# Tuning a minibinder against a bacterial class IV adenylate cyclase

The starting design was a 69-residue helical minibinder, modeled against a bacterial class IV adenylate cyclase. Its second and third helices lay against the target's strands and adjoining loops, while its C-terminal tail reached into a site lined with lysines and arginines.

Target sequence: MTNIEIKARYENAARAEENLNALGAGLAGTFHQKDTYFNVDDGRLKLRELGTDEGHLIFYKREDLAGPKRSDYEIAKTEDPEALRDILSKIHGTWVEVEKTRQVWLWENVRIHLDDVKGLGQFVELEAVTEEKGIEESHQRVETLMRALEITSDQLVEGSYGDIVAAIA

Starting binder: SEFEELLEELEDILKNSKDREVIFLAQFLLRLIRKAKEANGGEVSEEDEERFIRTFREFNGKGLLGVID

The two are predicted to dock like this:
């Protein structure tokens, strides 16, 4: 599975909601997420806990670029995230945990995240769910959203939330 | 039709699914379908039908609540 995506610092959630409504995006909901990152030699491996009985184990590879970039990922679902976290922690160890409240909007093939990340502040993420044939279209849609949300290049962030949390600690 | 099959699947998801993300996707699409009907005299245009079908296929099972971060 592939995304075309960006992350940016973004502290104007109310204006984002106005602009997203005007563009015809729809609010999917607001969710709490706890991500645990495990030590691996290649790529990134994390467990996203969505509740006591719902988690996603995610493996992904992505270049750390500021602008729109490709990420490749795989998701395995679990009904026992606590047990899986404990097992993987024993095998690999963990290096960071990230906790956030995420408001999700959908527009075309794009997930739009308005994030309040514990200890880091507010961000926006754009993740265009992309097949190989649609990469150029997904770049164009991400750029359209960047203009609509008034995101400038100096707001763009290269790393993951995990990288940022770890650098402050 | 494909759209009628989508509507049946969305209803089945709401009745039977335990997957929080797919339930939210179904609720989201049903809200969009209702709004599209209200905007177009009770009908969903062919263009909107294809868009809703595509949205379901693109997000279903692909981490609706985000993946990378």
């Amino acid at each position: 599975m592939t995304n075309i995506e960006i992350k940016a610092r973004y502290e104007n959630a109310a204006r984002a909601e106005e602009n997203l409504n005007a563009l015809g995006a729809g609010l999917a909901g607001t969710f709490h997420q706890k991500d645990t990152y495990f030590n691996v030699d290649d790529g990134r491996l994390k467990l996203r806990e969505l509740g006591t009985d719902e988690g996603h184990l995610i493996f992904y590879k992505r270049e750390d670029l500021a602008g729109p970039k490709r990420s490749d990922y795989e998701i395995a679902k679990t009904e026992d995230p606590e047990a899986l976290r404990d097992i993987l922690s024993k095998i690999h160890g963990t290096w960071v945990e990230v906790e956030k409240t995420r408001q999700v909007w959908l527009w075309e093939n794009v997930r739009i995240h308005l994030d309040d990340v514990k200890g880091l502040g507010q961000f926006v993420e754009l993740e265009a769910v992309t097949e190989e044939k649609g990469i150029e279209e997904s770049h164009q849609r991400v750029e359209t959203l960047m203009r609509a949300l008034e995101i400038t290049s100096d707001q763009l962030v290269e790393g993951s939330y995990g990288d940022i949390v770890a650098a402050i600690a | 039709s494909e759209f009628e099959e989508l509507l049946e699947e969305l209803e089945d998801i709401l009745k039977n699914s335990k997957d929080r993300e797919v339930i939210f996707l179904a609720q989201f699409l049903l809200r969009l379908i209702r709004k599209a009907k209200e905007a177009n005299g009770g009908e969903v245009s062919e263009e909107d039908e294809e868009r809703f079908i595509r949205t379901f296929r693109e997000f279903n099972g692909k981490g609706l609540l985000g993946v990378i971060d």

The binder's Phe24, Phe28 and Phe59 covered a largely hydrophobic surface that included target Phe31, Leu106 and Val129. Its tail made backbone hydrogen bonds and ended in Asp69, which paired with target Lys7 and Arg62.

All structures and binding outcomes here were computed, not measured. Each candidate was made from the current lead, the best design up to that point, and its substitutions were kept only if it ranked higher.

## 1. E21L and F59D

For the binder carrying E21L and F59D, predicted association was disfavored relative to the starting design. Binder Glu21 had touched target His56, and Phe59 had nestled among target residues including Leu106 and Val129. The candidate could not be placed reliably. A charge on that greasy patch is a plausible culprit, but neither substitution was tested alone.

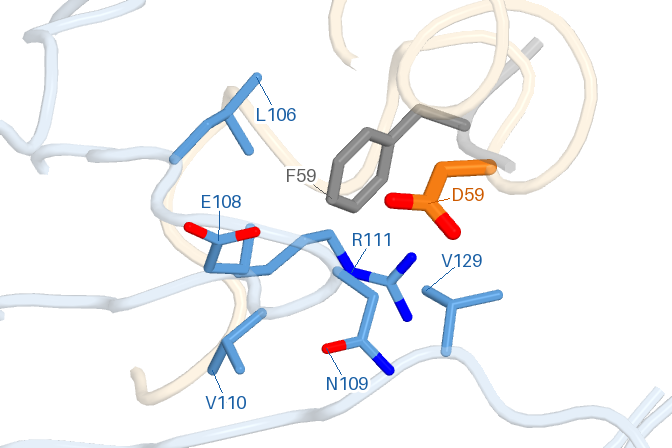
F59D overlaid on the earlier pose near target Leu106, Arg111 and Val129, with the old side chain gray, the new one orange and target residues blue. Only one of the repeated predictions is pictured each time, with dashes for its possible hydrogen bonds; the description keeps to bonds found in a majority of the models.

## 2. K62S

Modeling K62S appeared to leave binding unaffected. In the binder's tail, serine gave up lysine's contact with target Met1 but added hydrogen bonds to target Arg111 and Tyr73, perhaps an even trade.

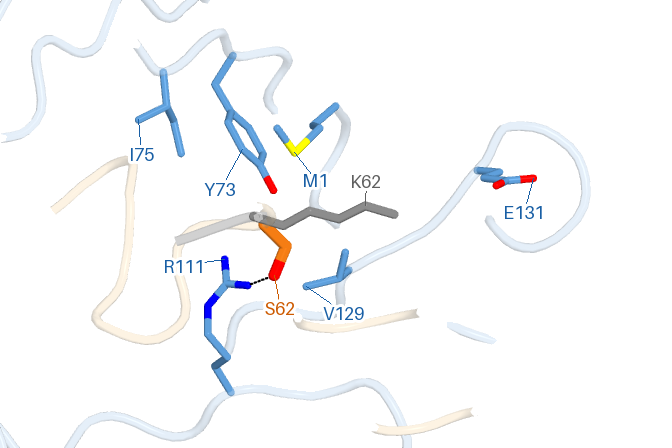
K62S near target Met1, Tyr73, Arg111 and Val129.

## 3. L64K

The binder bearing L64K was predicted to engage the target less tightly than the current lead. Leu64, in the tail, had rested on target Leu106. No dependable pose emerged for lysine, whose charge probably suits that nonpolar neighbor poorly.

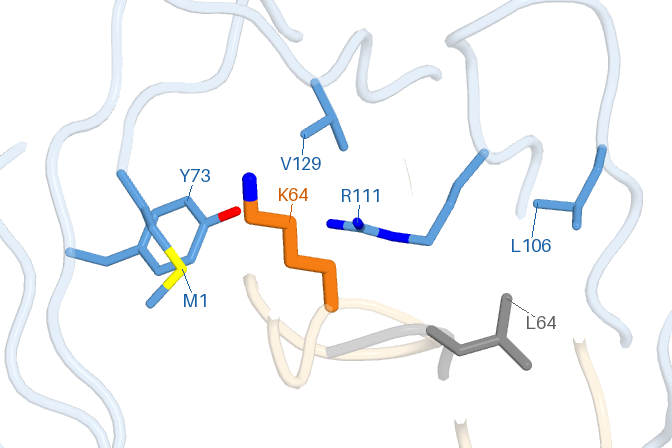
L64K with target Leu106, Arg111 and Val129.

## 4. L64I

Benchmarked against the current lead, L64I ranked about equally for predicted binding. Isoleucine preserved the contact with target Leu106, suggesting that hydrophobic character matters more here than where the side chain branches.

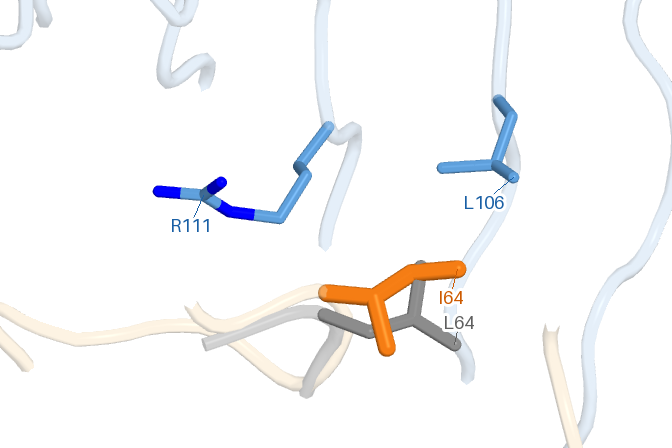
L64I beside target Leu106 and Arg111.

## 5. F28H and L65M

F28H with L65M came out equivalent to the current lead in the predictions. On helix 2, His28 kept target Leu106, lost Gly26 and Leu27, and hydrogen-bonded to the backbone of Glu108. In the tail, Met65 retained target Phe31, reached Leu50 and added a backbone hydrogen bond to Arg48. Gains and losses may have canceled.

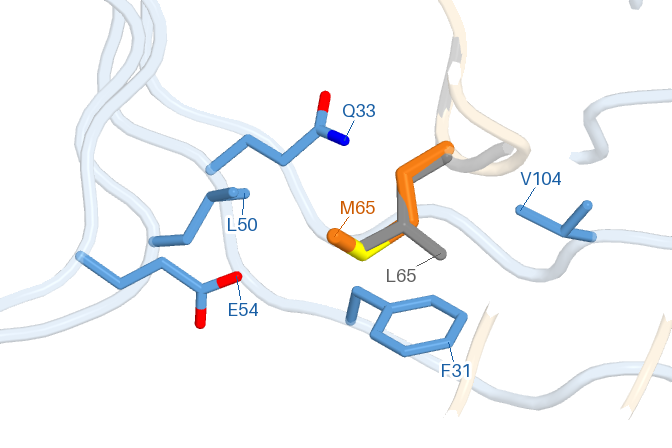
L65M near target Phe31, Gln33 and Leu50.

## 6. E21D

With E21D, computed association was on par with the current lead. The shorter side chain on helix 2 only grazed target His56, where glutamate had packed, so that contact probably contributed little.

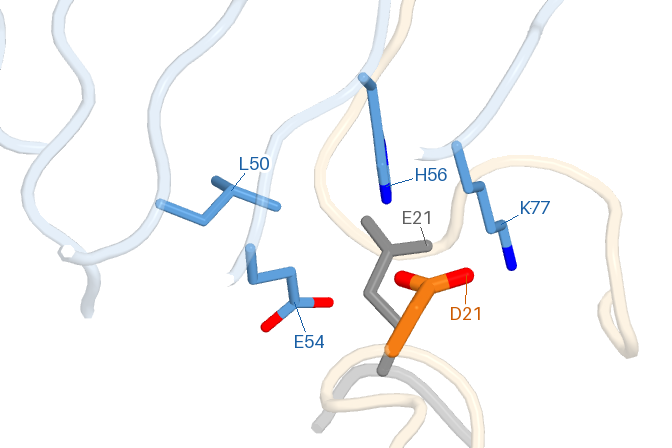
E21D near target Glu54, His56 and Lys77.

## 7. D69F

The substitution modeled here was D69F, and it appeared to impair binding. The terminal aspartate had formed salt bridges with target Lys7 and Arg62 and a hydrogen bond with Tyr37. A phenyl ring can supply none of these, which may explain the decline, although the candidate's pose was uncertain.

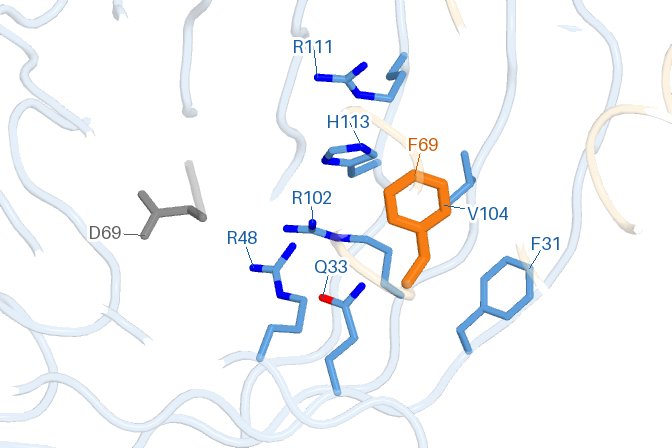
D69F overlaid on the earlier pose, with target Arg48, Arg102 and Arg111.

## 8. L25I

The L25I binder was expected to hold the target less tightly than the current lead. Leu25, on helix 2, had no consistent target contact, and the candidate gave no trustworthy pose. The contacts do not explain this result.

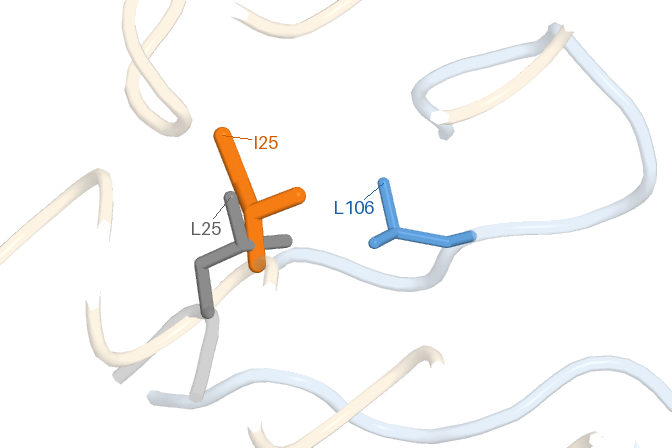
L25I with target Leu106.

## 9. L65G

Against the current lead, L65G ranked higher for predicted binding and was carried forward. Glycine surrendered leucine's packing on target Phe31, kept the backbone hydrogen bonds to Gln33 and Arg102, and added one to Arg48. Binder Glu21 now touched target Phe31, and binder Leu64 reached target Ala28.

Methionine had also made the Arg48 bond, in a candidate with no net gain. Glycine's small size and backbone freedom may therefore matter more, letting the tail and its neighbors settle.

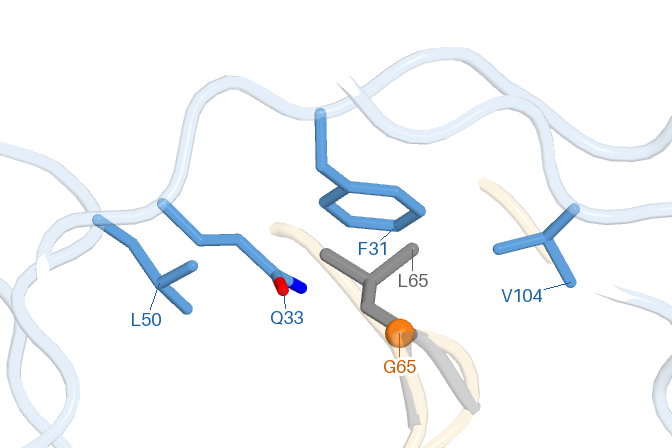
L65G near target Phe31, Gln33, Leu50 and Val104.

## 10. E58K and G65K

E58K with G65K gave far weaker predicted binding than the current lead, with no reliable pose. Glu58, on helix 3, had touched target Asn109, while the backbone of binder Gly65 had bonded to target Arg48 and Arg102. Lysine beside those arginines could bring crowding and repulsion, though the substitutions' effects cannot be separated.

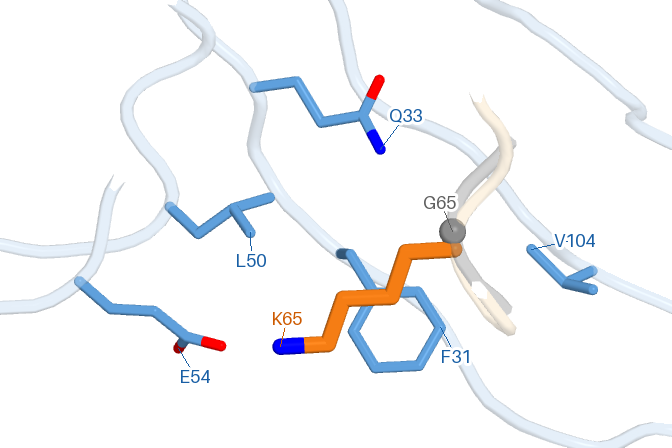
G65K near target Phe31, Gln33 and Leu50.

## 11. L32R and E58R

For the binder carrying L32R and E58R, modeled association was favored over the current lead, and both were kept. On helix 2, Leu32 had lacked a lasting target contact, whereas the longer Arg32 hydrogen-bonded to the backbone of target Gly24. Binder Arg58 retained target Asn109 and reached Val129, despite the like charge of target Arg141 nearby. Binder Lys62 meanwhile lost its contacts with target Val129 and Glu131. Either arginine, or both, could account for the gain.

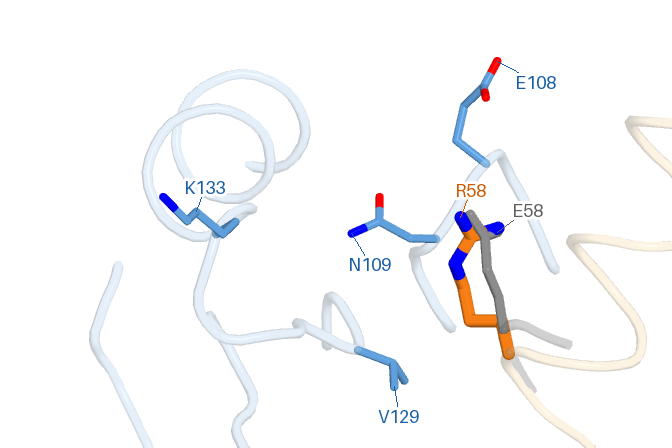
E58R near target Glu108, Asn109 and Val129.

## 12. F24A

In the model, F24A appeared to enhance binding, and this candidate became the current lead. Alanine on helix 2 still touched target Phe31 but no longer Gly29. Nearby, binder Arg20 left target Phe31 and the backbone of Leu50, packing instead against Leu50 and Glu54 and gaining a salt bridge with Asp53. Removing the bulky ring may have let this end of the helix sit better against the acidic patch.

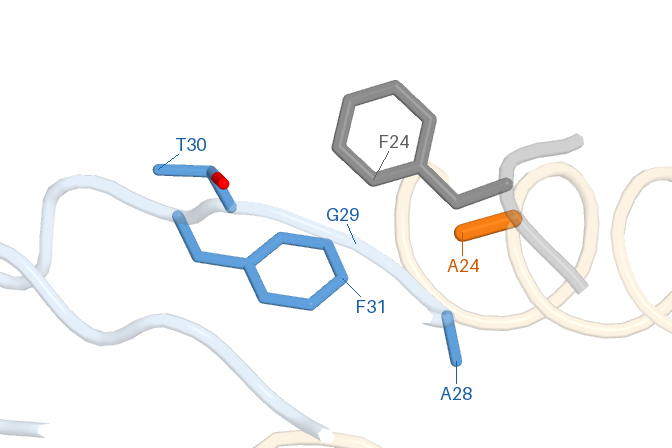
F24A beside target Ala28, Gly29 and Phe31.

## 13. E21T and F28M

The binder bearing E21T and F28M was predicted to engage far less tightly than the current lead. Both helix 2 positions kept their target partners: Phe31 for Thr21, and Gly26, Leu27, Ala28 and Leu106 for Met28. Elsewhere, binder Leu64 lost target Phe31 and Val104, and binder Arg58 lost target Val129. The harm may have been indirect, and cannot be assigned to either substitution.

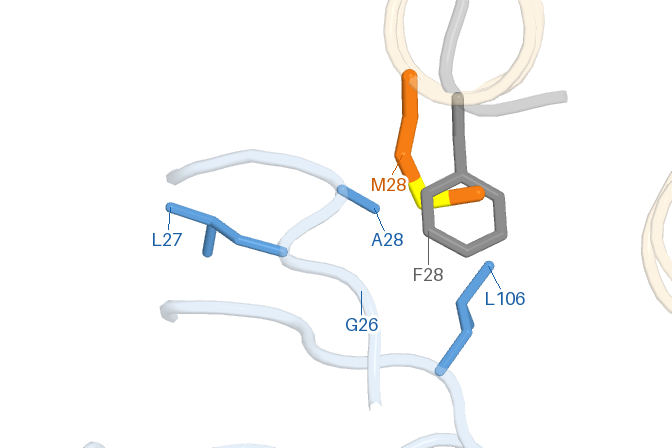
F28M with target Gly26, Leu27, Ala28 and Leu106.

## 14. R31M

Compared with the current lead, R31M ranked about the same for computed binding. Arg31, on helix 2, had hydrogen-bonded to the backbone of target Leu27. Methionine found no regular partner, so that bond seemed dispensable.

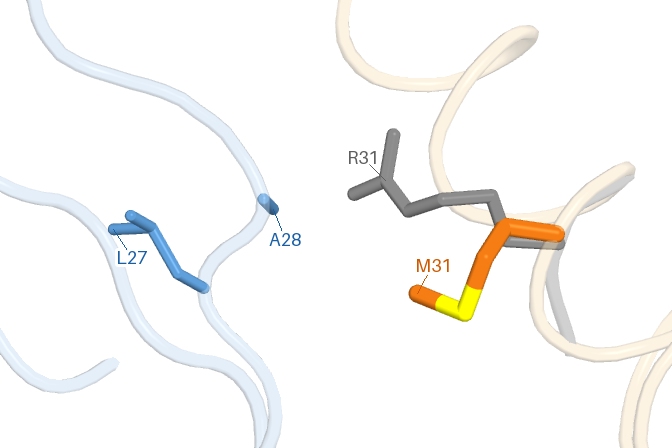
R31M near target Leu27 and Ala28.

## 15. A24E

A24E was weaker than the current lead in predicted binding. Glutamate still touched target Phe31, but the salt bridges from binder Arg20 to target Asp53 and from binder Lys18 to target Glu79 disappeared. With phenylalanine also ranking below alanine, this position seemed to prefer a small residue.

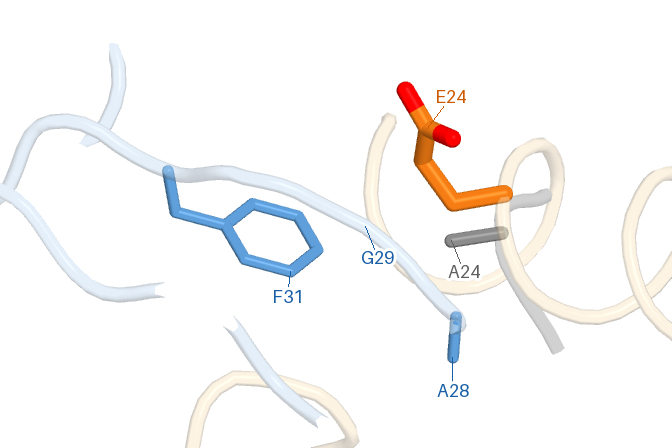
A24E beside target Ala28, Gly29 and Phe31.

## 16. I68D and D69Y

With I68D and D69Y at the tail's tip, predicted association was disfavored relative to the current lead. Asp68 exchanged isoleucine's packing on target Tyr60 for salt bridges with Lys46, Arg48, Lys100 and Arg102, but also approached the target's acidic Asp35 and Glu125. Binder Tyr69 lay against target Tyr60 and Arg62, forfeiting aspartate's salt bridge with Lys7. The new ion pairs apparently did not repay the combined cost.

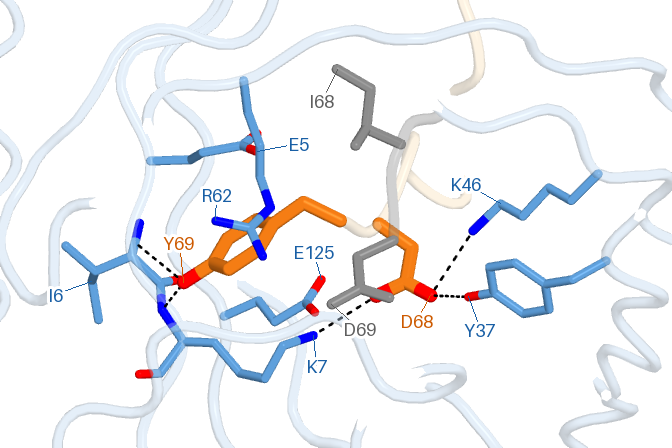
I68D and D69Y among target Lys7, Lys46, Arg62 and Glu125.

## 17. D19N and R20H

Modeled together, D19N and R20H appeared to impair binding. Just before helix 2, Asn19 replaced a like-charge encounter with target Glu54 with a hydrogen bond, but lost the salt bridge to Lys77. Binder His20 only brushed the surface, without arginine's bridges to target Asp53 and Glu54. Lost charge pairing is a likely cause, though each position's share is unknown.

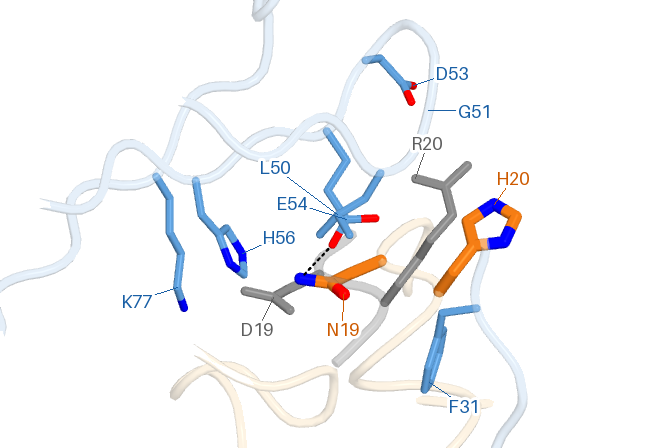
D19N and R20H near target Asp53, Glu54 and Lys77.

## 18. G65V

The G65V binder was computed to engage less tightly than the current lead. Valine pressed against target Arg48, and the backbone hydrogen bonds to Gln33 and Arg48 vanished, as did the one from binder Ile68 to target Lys46. Branching so close to the backbone probably disturbed the tail's path.

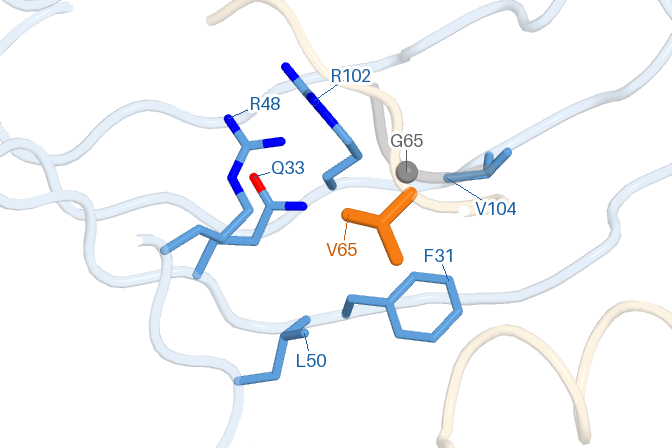
G65V among target Gln33, Arg48 and Arg102.

## 19. K18G

Set against the current lead, K18G ranked about equally for predicted binding and was not kept. Glycine removed this binder loop's salt bridge with target Glu79. That bridge had also vanished in several weaker candidates, but this result suggests its loss alone did not explain them.

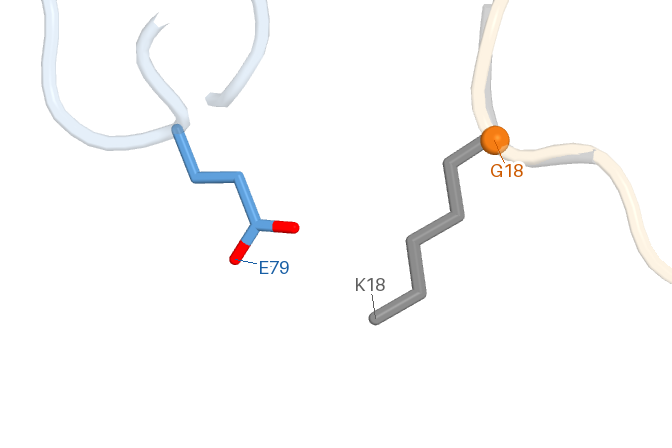
K18G with target Glu79.

## The best design and what this target wants

Candidate 12 was the best overall. It carried F24A, L32R, E58R and L65G, ranked far above the start for predicted binding, and had a confidently modeled interface.

Final binder: SEFEELLEELEDILKNSKDREVIALAQFLLRRIRKAKEANGGEVSEEDEERFIRTFRRFNGKGLGGVID

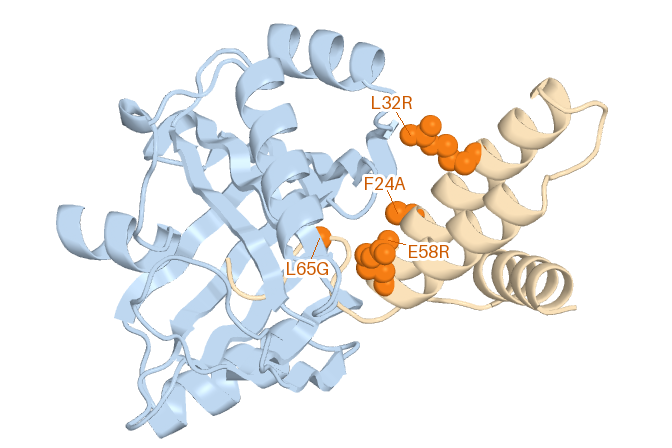
The final complex, with the target pale blue, the binder pale orange, and the F24A, L32R, E58R and L65G sites as orange spheres.

The predictions favor a tail whose backbone can hydrogen-bond to target Gln33, Lys46, Arg48 and Arg102. Glycine did best at binder position 65, with leucine or isoleucine at 64, hydrophobic Val67 and Ile68, and a terminal aspartate facing target Lys7. Candidates with lysine at 64, valine or lysine at 65, or an aromatic ring at 69 ranked lower, some with a second substitution.

On the binder's helices, the predictions favor a small residue at 24 and keeping Asp19 and Arg20 opposite target Lys77, Asp53 and Glu54. Arginines at 32 and 58 helped as a pair. Phenylalanines at 28 and 59 remain the best-supported choices around target Leu106, although they were changed only alongside other positions and histidine at 28 was tolerated. Binder Leu25 is best retained, while the side chains at 18, 31 and 62 appear to leave room for variation.